# Substitutions in an antibody Fv against a Curtobacterium XRE regulator

The target was a DNA-binding XRE family transcriptional regulator from Curtobacterium, or possibly one domain of it.

Target sequence: MASNSVYSLAQLGAALKTARLKRGQTQAAIADLAGVQRQWLVQLENGRLPNPSLQKVFAVVETLGLTLALADDDDGADVR

Starting Fv, numbered sequentially along each chain: VH: EVKLEESGGGLVQPGGSMKLSCATSGFTFSNIDMDWVRQSPEKGLEWVAEIRPKRDDYATYYAESVKGRFTISRDDSKRRVYLQMNTLRAEDTGIYYCTGIYPTGTQLQYWGQGTLVTVSA VL: DVVMTQTPLSLPVSLGNQASISCRSSQSLLLGEKTIFLHWYLQKPGQSPKLLIYKLSNRASGVPDRFSGSGSGTDFTLKISRVEAEDLGVYFCSQSLYEPPTFGSGTKLEIK

Backbone model:
Amino acid sequence: MASNSVYSLAQLGAALKTARLKRGQTQAAIADLAGVQRQWLVQLENGRLPNPSLQKVFAVVETLGLTLALADDDDGADVR
Amino acid sequence: EVKLEESGGGLVQPGGSMKLSCATSGFTFSNIDMDWVRQSPEKGLEWVAEIRPKRDDYATYYAESVKGRFTISRDDSKRRVYLQMNTLRAEDTGIYYCTGIYPTGTQLQYWGQGTLVTVSA
Amino acid sequence: DVVMTQTPLSLPVSLGNQASISCRSSQSLLLGEKTIFLHWYLQKPGQSPKLLIYKLSNRASGVPDRFSGSGSGTDFTLKISRVEAEDLGVYFCSQSLYEPPTFGSGTKLEIK
């Protein structure tokens, strides 16, 4: 199962960066389609954006072809 | 009005070093990604390196073929971009263009006239 | 790396006639079923490349409307409706969706 558990905004940003790099896609293209500034995406990925709009975060998630899911902490650890 | 002027090319032996410079004017340099693209008869146009502006921590990116040998840098106060090329190989021969792009775009909008680098044994 | 394949490599044309240049990519350049990150550049004799069309069909500033771009995820076409002498040179397609950005080998538009 190709999923990442995230417990913070910084971990979410890092997971998005990893997913983008696995796809080989540029920050500029993702930002363009998601309707965010490239600098905003860079800051999100690097954990330097303390209060990002959740709407913009979902736009990036969607553009990367990802799904966000809610899981119990124990479920995440046991399912691996 | 926008002007990109490369310099520093010439003839160099394999294994040698060379530093290219690009002088820029006519736009807000501090907001622009700056790139080097090279052109040769055998490989055509090939992206070489990029340096991001200060707000992106001057992050640098390199083509795999030059990683570890080339270093891109910029001096915002002089509005210049540099490419330090070490351990040069024959396949590095070509015309080197300084290029620029706003972070909101994905295409290379500004191009200099190029400087010829010849690596010959 | 994404391979960009252009045909033909050389395209002789009479002034005033239509020209059509083909580009194919080894991967789809369509993102989110909405945007195609395919660009065209023109390199006139003795000059550096200059942006002609970006994101499939958008003309760069100052580019006449006789230039049009079209295509789908992996197959792209640049058309020039009435070729003029100033249109002669080498046309390159390029992609910016995948790292590293890559270019086609070029199509030389020349007088028949």

All structures and effects on binding described here were computed from predicted interfaces, and none was measured.

## Heavy-chain Pro103 to Val and light-chain Gly32 to Leu

Heavy-chain Pro103, in CDR-H3, only grazed target Arg38 and Gln39, while light-chain Gly32, in CDR-L1, lay at the edge of target Leu33. Changing them to Val and Leu was predicted to improve binding, and this mutant became the baseline.

Val103 made no consistent contact, but Leu32 settled against target Leu33 and Glu62, as neighboring light-chain Leu31 let go of target Ala29. Covering a hydrophobic patch that glycine could hardly reach is a plausible source of the gain, though the two substitutions were not tested separately.

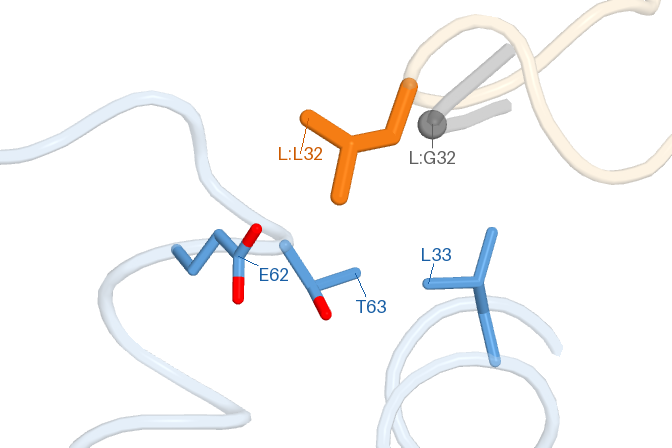
Light-chain Gly32 to Leu beside target Leu33, Glu62 and Thr63, with the old side chain in gray, the new one in orange and the target's residues in blue. The close-ups each come from a single predicted structure, whose polar contacts are dashed; the description keeps to bonds found in a majority of the models.

## Light-chain Thr35 to Leu

Light-chain Thr35, also in CDR-L1, rested against target Leu33. With Leu in its place, predicted binding was essentially unchanged, and the baseline was kept. The new side chain touched the same target residue and no other, so its greater hydrophobicity apparently found little more to bury.

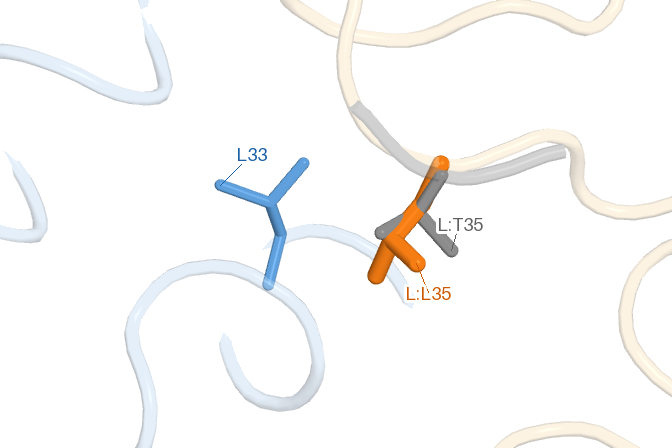
Light-chain Thr35 to Leu, shown with target Leu33.

## Light-chain Thr35 to Tyr

The same threonine, with its contact to target Leu33, was next replaced by Tyr. This mutant ranked lower and was dropped.

The ring reached target Asp32 as well as Leu33. Across the interface, heavy-chain Arg52 gained a hydrogen bond to target Gln27, while heavy-chain Glu50 lost a salt bridge to target Arg38. A bulky ring here may have nudged the whole Fv, so that broader local contact came at a cost elsewhere.

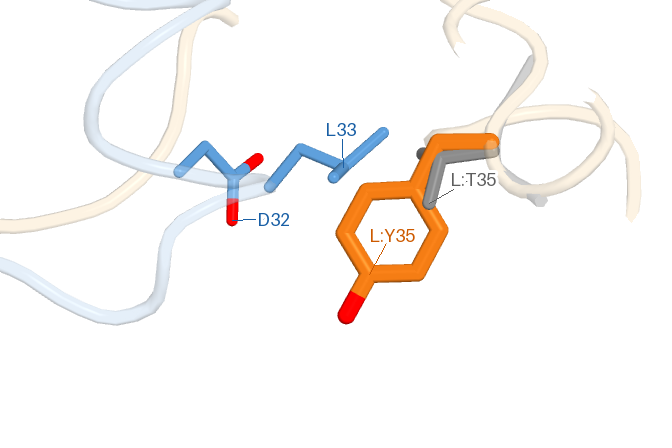
Light-chain Thr35 to Tyr, shown with target Asp32 and Leu33.

## Heavy-chain Asp57 to Asn and light-chain Leu97 to Pro

Heavy-chain Asp57, in CDR-H2, formed a salt bridge with target Arg48. Light-chain Leu97, in CDR-L3, lay against target Gln25 and shared a backbone hydrogen bond with target Thr26. Substituting Asn and Pro sharply reduced predicted binding, and neither was retained.

The complex could no longer be modelled reliably. Asn lacks the charge needed for a salt bridge, and proline constrains the backbone and removes its NH group, so either substitution could have been responsible.

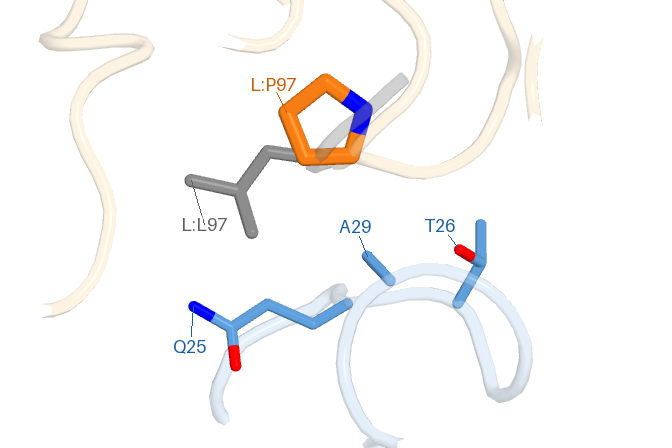
Light-chain Leu97 to Pro, shown with target Gln25, Thr26 and Ala29.

## Light-chain Leu31 to Phe

Light-chain Leu31, in CDR-L1, nestled against target Leu33 and Thr63. The Phe mutant ranked far lower and was set aside. It had no dependable binding pose from which to read contacts. Both side chains are hydrophobic, which suggests that shape mattered: a wide, flat ring may not fit where branched leucine did.

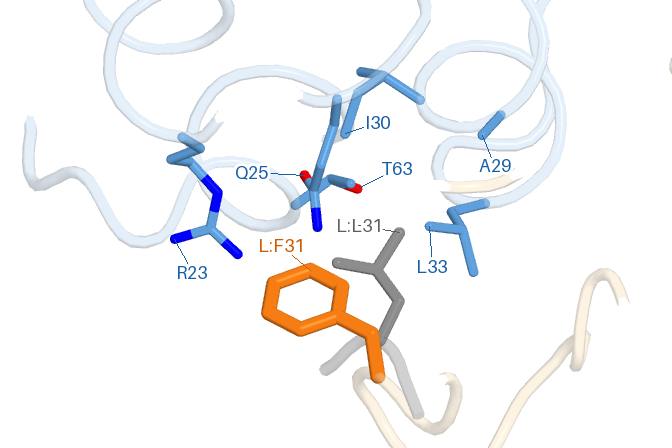
Light-chain Leu31 to Phe among target Gln25, Ala29, Ile30, Leu33 and Thr63.

## Heavy-chain Asp33 to Tyr and Thr106 to His

Heavy-chain Asp33, in CDR-H1, made a salt bridge with target Arg38, and heavy-chain Thr106, in CDR-H3, sat against target Ala28 and Ala29. Their replacement by Tyr and His was predicted to impair binding, so the baseline stood.

Tyr33 leaned on target Arg38 without a charge to pair with it, and His106 only brushed target Ala28 and Arg38. Heavy-chain Tyr102 took over from Arg52 in lying against that arginine, while Arg52 hydrogen-bonded to target Gln27. The lost salt bridge, the looser fit at the alanines or both may explain the decline.

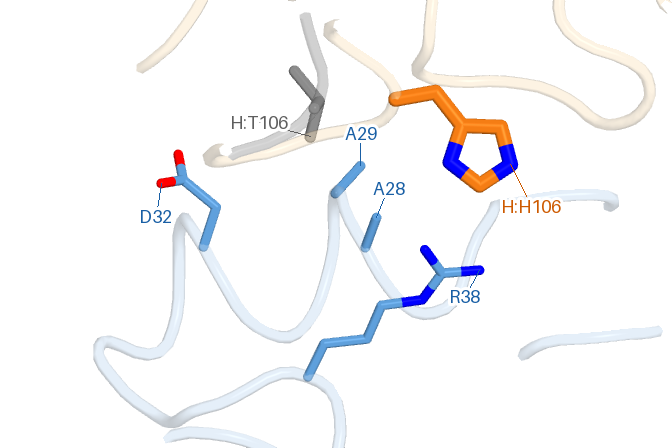
Heavy-chain Thr106 to His, shown with target Ala28, Ala29, Asp32 and Arg38.

## Heavy-chain Asp56 to Glu

In the baseline, heavy-chain Asp56 of CDR-H2 touched target Val42. Lengthening it to Glu improved predicted binding, and the substitution was carried forward.

Glu56 formed a salt bridge with target Arg38 and lay along target Gln39. The extra methylene probably let the carboxylate reach the arginine more comfortably. Heavy-chain Arg52 also gained the hydrogen bond to target Gln27, although heavy-chain Glu50 gave up its own bridge to target Arg38 and heavy-chain Thr106 lost touch with target Ala29.

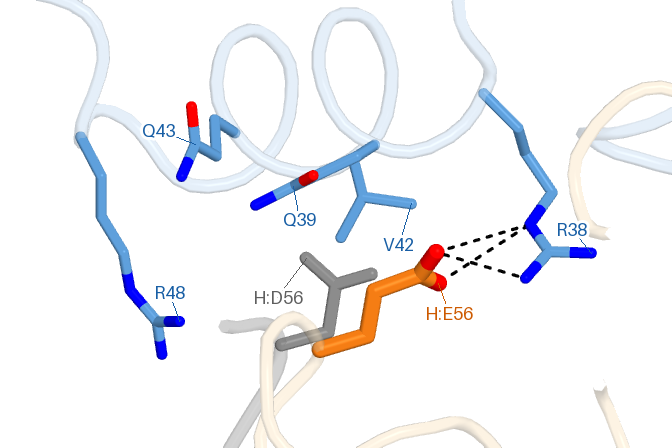
Heavy-chain Asp56 to Glu, shown with target Arg38, Gln39, Val42 and Arg48.

## Light-chain Phe37 to Tyr

The ring of light-chain Phe37, in CDR-L1, lay against target Ala29 and Asp32. The Tyr mutant ranked higher and became the new baseline.

Tyr37 preserved those contacts and added hydrogen bonds to target Asp32 and to the backbone at target Ala29 and Leu33. Since the residues differ only by a hydroxyl, the gain most likely came from placing that group near polar partners on the helix without disturbing the ring.

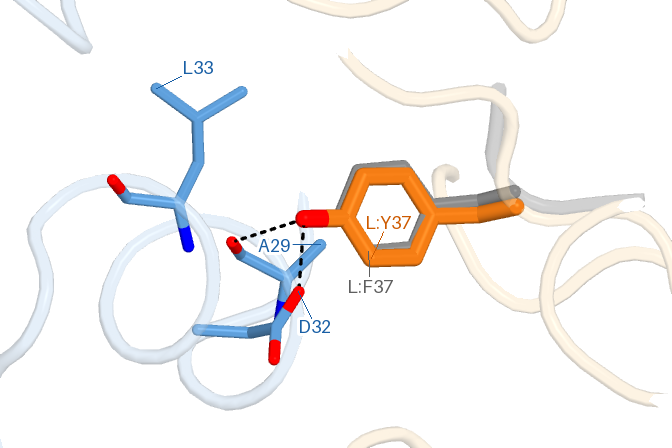
Light-chain Phe37 to Tyr, shown with target Ala29, Asp32 and Leu33.

## Light-chain Glu99 to Asn

Light-chain Glu99, in CDR-L3, had a salt bridge with target Arg20, a backbone hydrogen bond with target Gly24 and a contact with target Thr26. Asn made no appreciable difference to predicted binding and was not adopted.

The salt bridge disappeared while the other interactions remained. That charge pair evidently contributed little, as is common for salt bridges that compete with water.

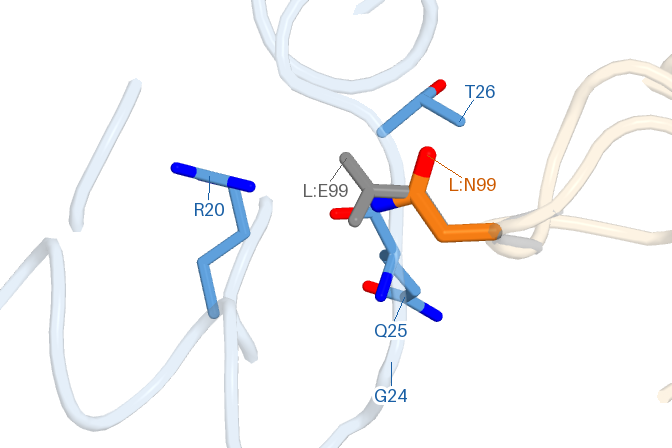
Light-chain Glu99 to Asn, shown with target Arg20, Gly24, Gln25 and Thr26.

## Light-chain Leu31 to Ser

By this stage, light-chain Leu31 touched target Ile30, Leu33 and Thr63. Ser was predicted to impair binding severely and was discarded. The model found no reliable placement for the Fv. A small, polar side chain would leave this largely hydrophobic site unfilled, which, together with the Phe result, pointed to a need for both suitable size and suitable shape.

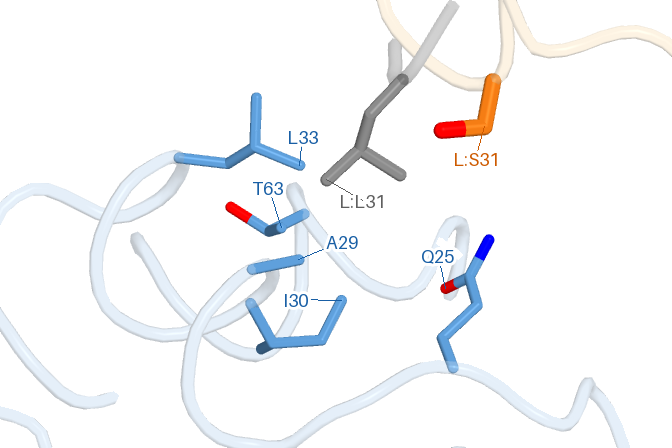
Light-chain Leu31 to Ser among target Gln25, Ala29, Ile30, Leu33 and Thr63.

## Heavy-chain Thr104 to Pro and light-chain Leu32 to Pro

Heavy-chain Thr104, in CDR-H3, had only a marginal contact with target Asp32, whereas light-chain Leu32 rested on target Leu33 and Glu62. With proline at both positions, predicted binding fell steeply, and the baseline was retained.

The pose was too uncertain to interpret. Either proline could have distorted its loop, and the light-chain one also removed the reach of the leucine.

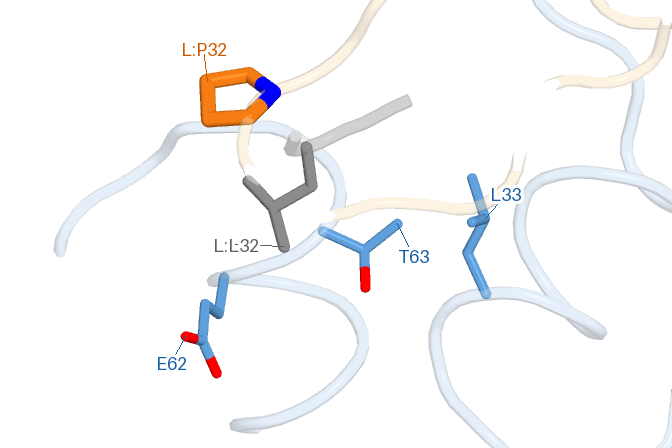
Light-chain Leu32 to Pro, shown with target Leu33, Glu62 and Thr63.

## Light-chain Leu31 to Pro

This mutant put Pro in place of light-chain Leu31, which contacted target Ile30, Leu33 and Thr63. It ranked much lower and was not kept.

Pro31 had no lasting contact with the target. Next to it, light-chain Leu32 came away from target Leu33 and Glu62, and heavy-chain Glu56 left target Val42, with only light-chain Tyr37 gaining a contact, to target Leu33. Leucine at position 31 thus seemed both to fill its own site and to help seat its neighbor.

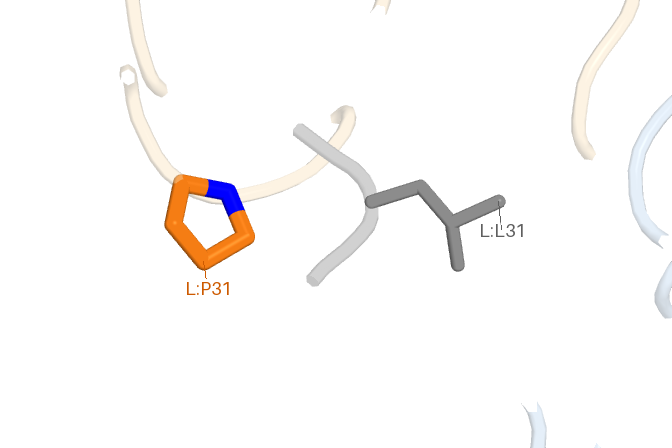
Light-chain Leu31 to Pro, with the previous binder superimposed on the new pose.

## Light-chain Leu32 to Tyr and Tyr98 to Asn

Light-chain Leu32 met target Leu33 and Glu62, and light-chain Tyr98, in CDR-L3, covered target Gly24 and Gln25. Changing them to Tyr and Asn greatly reduced predicted binding, leaving the baseline in place.

Tyr32 kept the leucine's partners, reached target Thr63 and hydrogen-bonded to target Glu62. Asn98 hydrogen-bonded to the backbone of target Arg23 and Gly24, while heavy-chain Glu56 lost contact with target Gln39. The new hydrogen bonds may have been a poor trade for the aromatic cover at position 98, but an ill-fitting ring at position 32 could not be excluded.

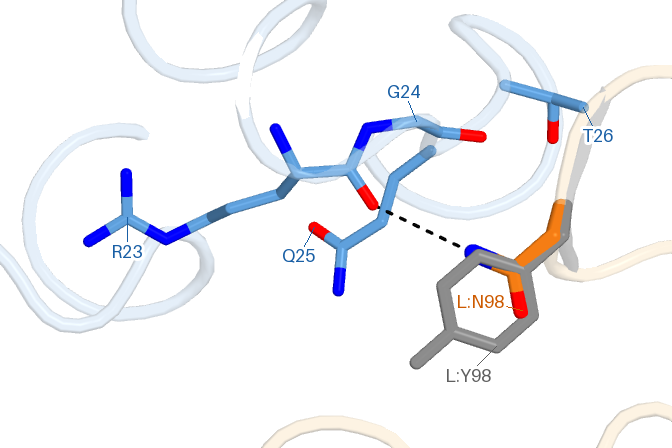
Light-chain Tyr98 to Asn, shown with target Arg23, Gly24, Gln25 and Thr26.

## Light-chain Leu32 to Thr

Here the only substitution was Thr for light-chain Leu32, the partner of target Leu33 and Glu62. It was predicted to impair binding strongly and was rejected.

Thr32 touched only target Thr63. Light-chain Leu31 shifted from target Ile30 to Gln25, and light-chain Tyr37 met target Leu33. Heavy-chain Arg55 lost its hydrogen bond to target Gln39, and heavy-chain Glu56 its contact with target Val42. The shorter, more polar residue apparently could not hold the loop in place, supporting a role for Leu32 in the earlier gain.

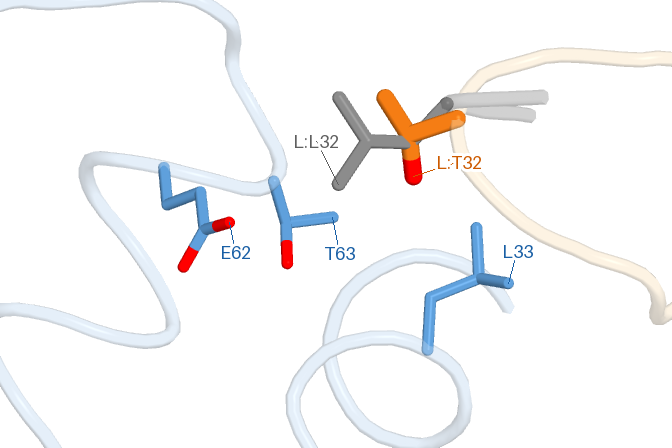
Light-chain Leu32 to Thr, shown with target Leu33, Glu62 and Thr63.

## Light-chain Thr35 to Trp and Tyr37 to His

Light-chain Thr35 now just skimmed target Asp32 and Leu33, while light-chain Tyr37 lay against target Ala29 and Asp32, hydrogen-bonding to Asp32 and the helix backbone. The mutant with Trp and His ranked lower and went no further.

Both new rings touched target Asp32 and Leu33 and hydrogen-bonded to the aspartate, but His37 lacked the tyrosine's backbone bonds. Despite some new contacts nearby, light-chain Leu31 lost target Ile30, and light-chain Leu32 traded target Leu33 for Thr63. The missing bonds or the displaced leucines could account for the result.

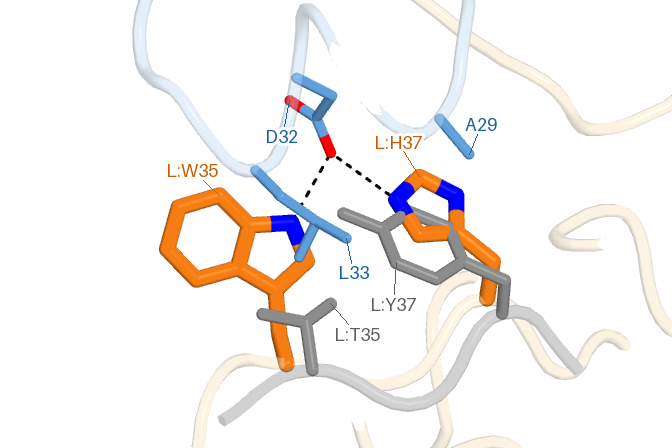
Light-chain Thr35 to Trp and Tyr37 to His, shown with target Ala29, Asp32 and Leu33.

## Heavy-chain Glu56 to Ala and light-chain Glu99 to Ser

Heavy-chain Glu56 paired with target Arg38 and touched Gln39 and Val42. Light-chain Glu99 engaged target Arg20, Gly24 and Thr26. With Ala and Ser in their places, predicted binding was much reduced, and both glutamates were kept.

Ala56 touched only target Val42, and Ser99 retained only the backbone bond to target Gly24. Heavy-chain Arg55 lost its bond to target Gln39, and new hydrogen bonds from the CDR-H3 backbone to target Arg38 did not compensate. Because Asn had shown the charge at light-chain position 99 to be dispensable, Glu56 was the likelier loss, although Ser99 also gave up the contact with target Thr26.

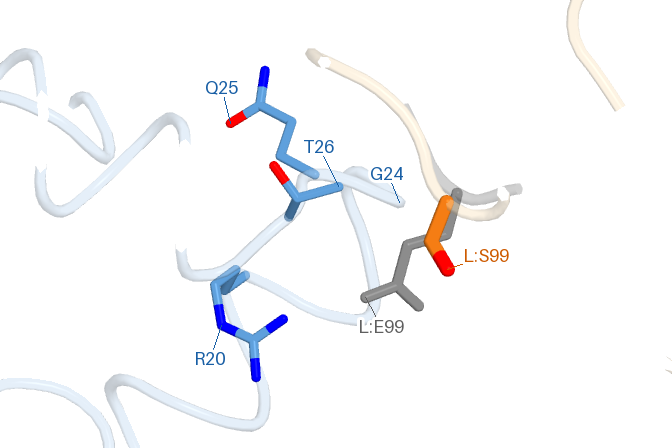
Light-chain Glu99 to Ser, shown with target Arg20, Gly24, Gln25 and Thr26.

## Heavy-chain Arg55 to Ser and Ile101 to Met

Heavy-chain Arg55, in CDR-H2, lay against target Gln39 and hydrogen-bonded to it, while heavy-chain Ile101, in CDR-H3, had no regular partner on the target. Ser and Met together were predicted to improve binding, and both entered the baseline.

Ser55 still touched target Gln39, without the hydrogen bond. Met101 came just within reach of target Ala28 and Arg38, and heavy-chain Val103 now pressed against Arg38. Removing a positive charge near the target's arginines may have helped, as may a resettling of CDR-H3, but the credit could not be divided.

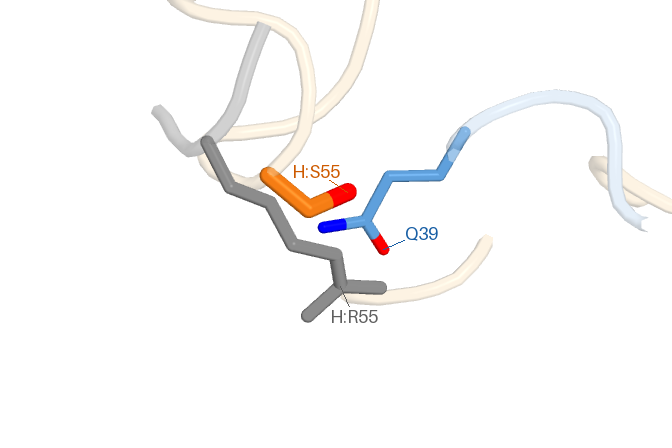
Heavy-chain Arg55 to Ser, shown with target Gln39.

## Heavy-chain Pro53 to Val and Tyr102 to His

Heavy-chain Pro53, in CDR-H2, made slight contact with target Arg38, and heavy-chain Tyr102, in CDR-H3, had no consistent contact. Substituting Val and His reduced predicted binding, so neither was carried forward.

Neither new residue engaged the target steadily. Heavy-chain Ser55 gained a hydrogen bond to target Gln39, and heavy-chain Val103 slipped off target Arg38. These changes do not clearly explain the decline, which may have reflected altered loop shapes.

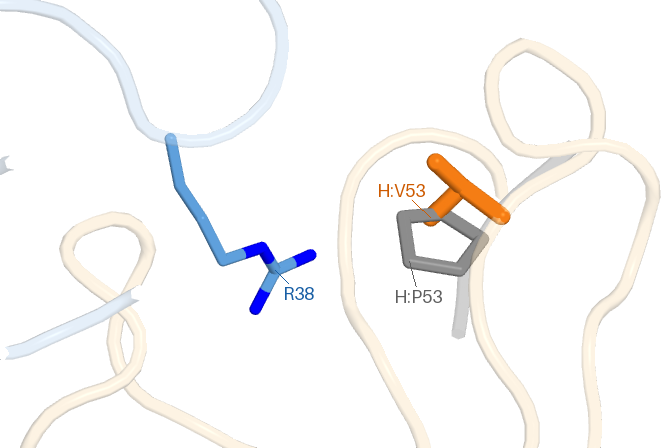
Heavy-chain Pro53 to Val, shown with target Arg38.

## The resulting design

The best design carried heavy-chain Arg55 to Ser, Asp56 to Glu, Ile101 to Met and Pro103 to Val, with light-chain Gly32 to Leu and Phe37 to Tyr. It ranked far higher than the starting Fv, and its interface was predicted with confidence.

Final sequence: VH: EVKLEESGGGLVQPGGSMKLSCATSGFTFSNIDMDWVRQSPEKGLEWVAEIRPKSEDYATYYAESVKGRFTISRDDSKRRVYLQMNTLRAEDTGIYYCTGMYVTGTQLQYWGQGTLVTVSA VL: DVVMTQTPLSLPVSLGNQASISCRSSQSLLLLEKTIYLHWYLQKPGQSPKLLIYKLSNRASGVPDRFSGSGSGTDFTLKISRVEAEDLGVYFCSQSLYEPPTFGSGTKLEIK

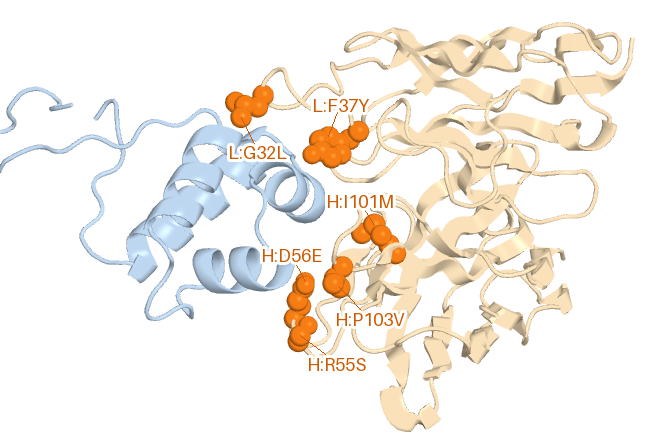
The whole final complex, with the target in pale blue, the binder in pale orange and the side chains that differ from the start as orange spheres.

## What this target wants from a binder

The predictions favored leucines at light-chain positions 31 and 32, covering the helical patch around target Ile30, Leu33, Glu62 and Thr63. Every replacement tried for either leucine came with a large predicted loss. Beside them, Tyr was preferred at light-chain position 37, combining a ring against target Ala29 and Asp32 with hydrogen bonding to the helix. Light-chain Lys55 supplied a countercharge for target Asp32, though it was never varied.

On the heavy-chain side, the predictions favored acids facing the target's arginines: Asp33 and Glu56 at Arg38, and Asp57 at Arg48. The evidence was clearest for Glu56, since the other two were changed only in double mutants. Along the target's Gly24 to Thr26 loop, light-chain residues 96 to 99 provided backbone hydrogen bonds and close contact from Leu97 and Tyr98, while the charge of Glu99 appeared optional.

The predictions argued against prolines at the contacting light-chain positions, large aromatic rings at light-chain positions 31 and 35, and removing the acids around target Arg38. Extra contacts alone were no guarantee of better predicted binding, especially when the two leucines were displaced.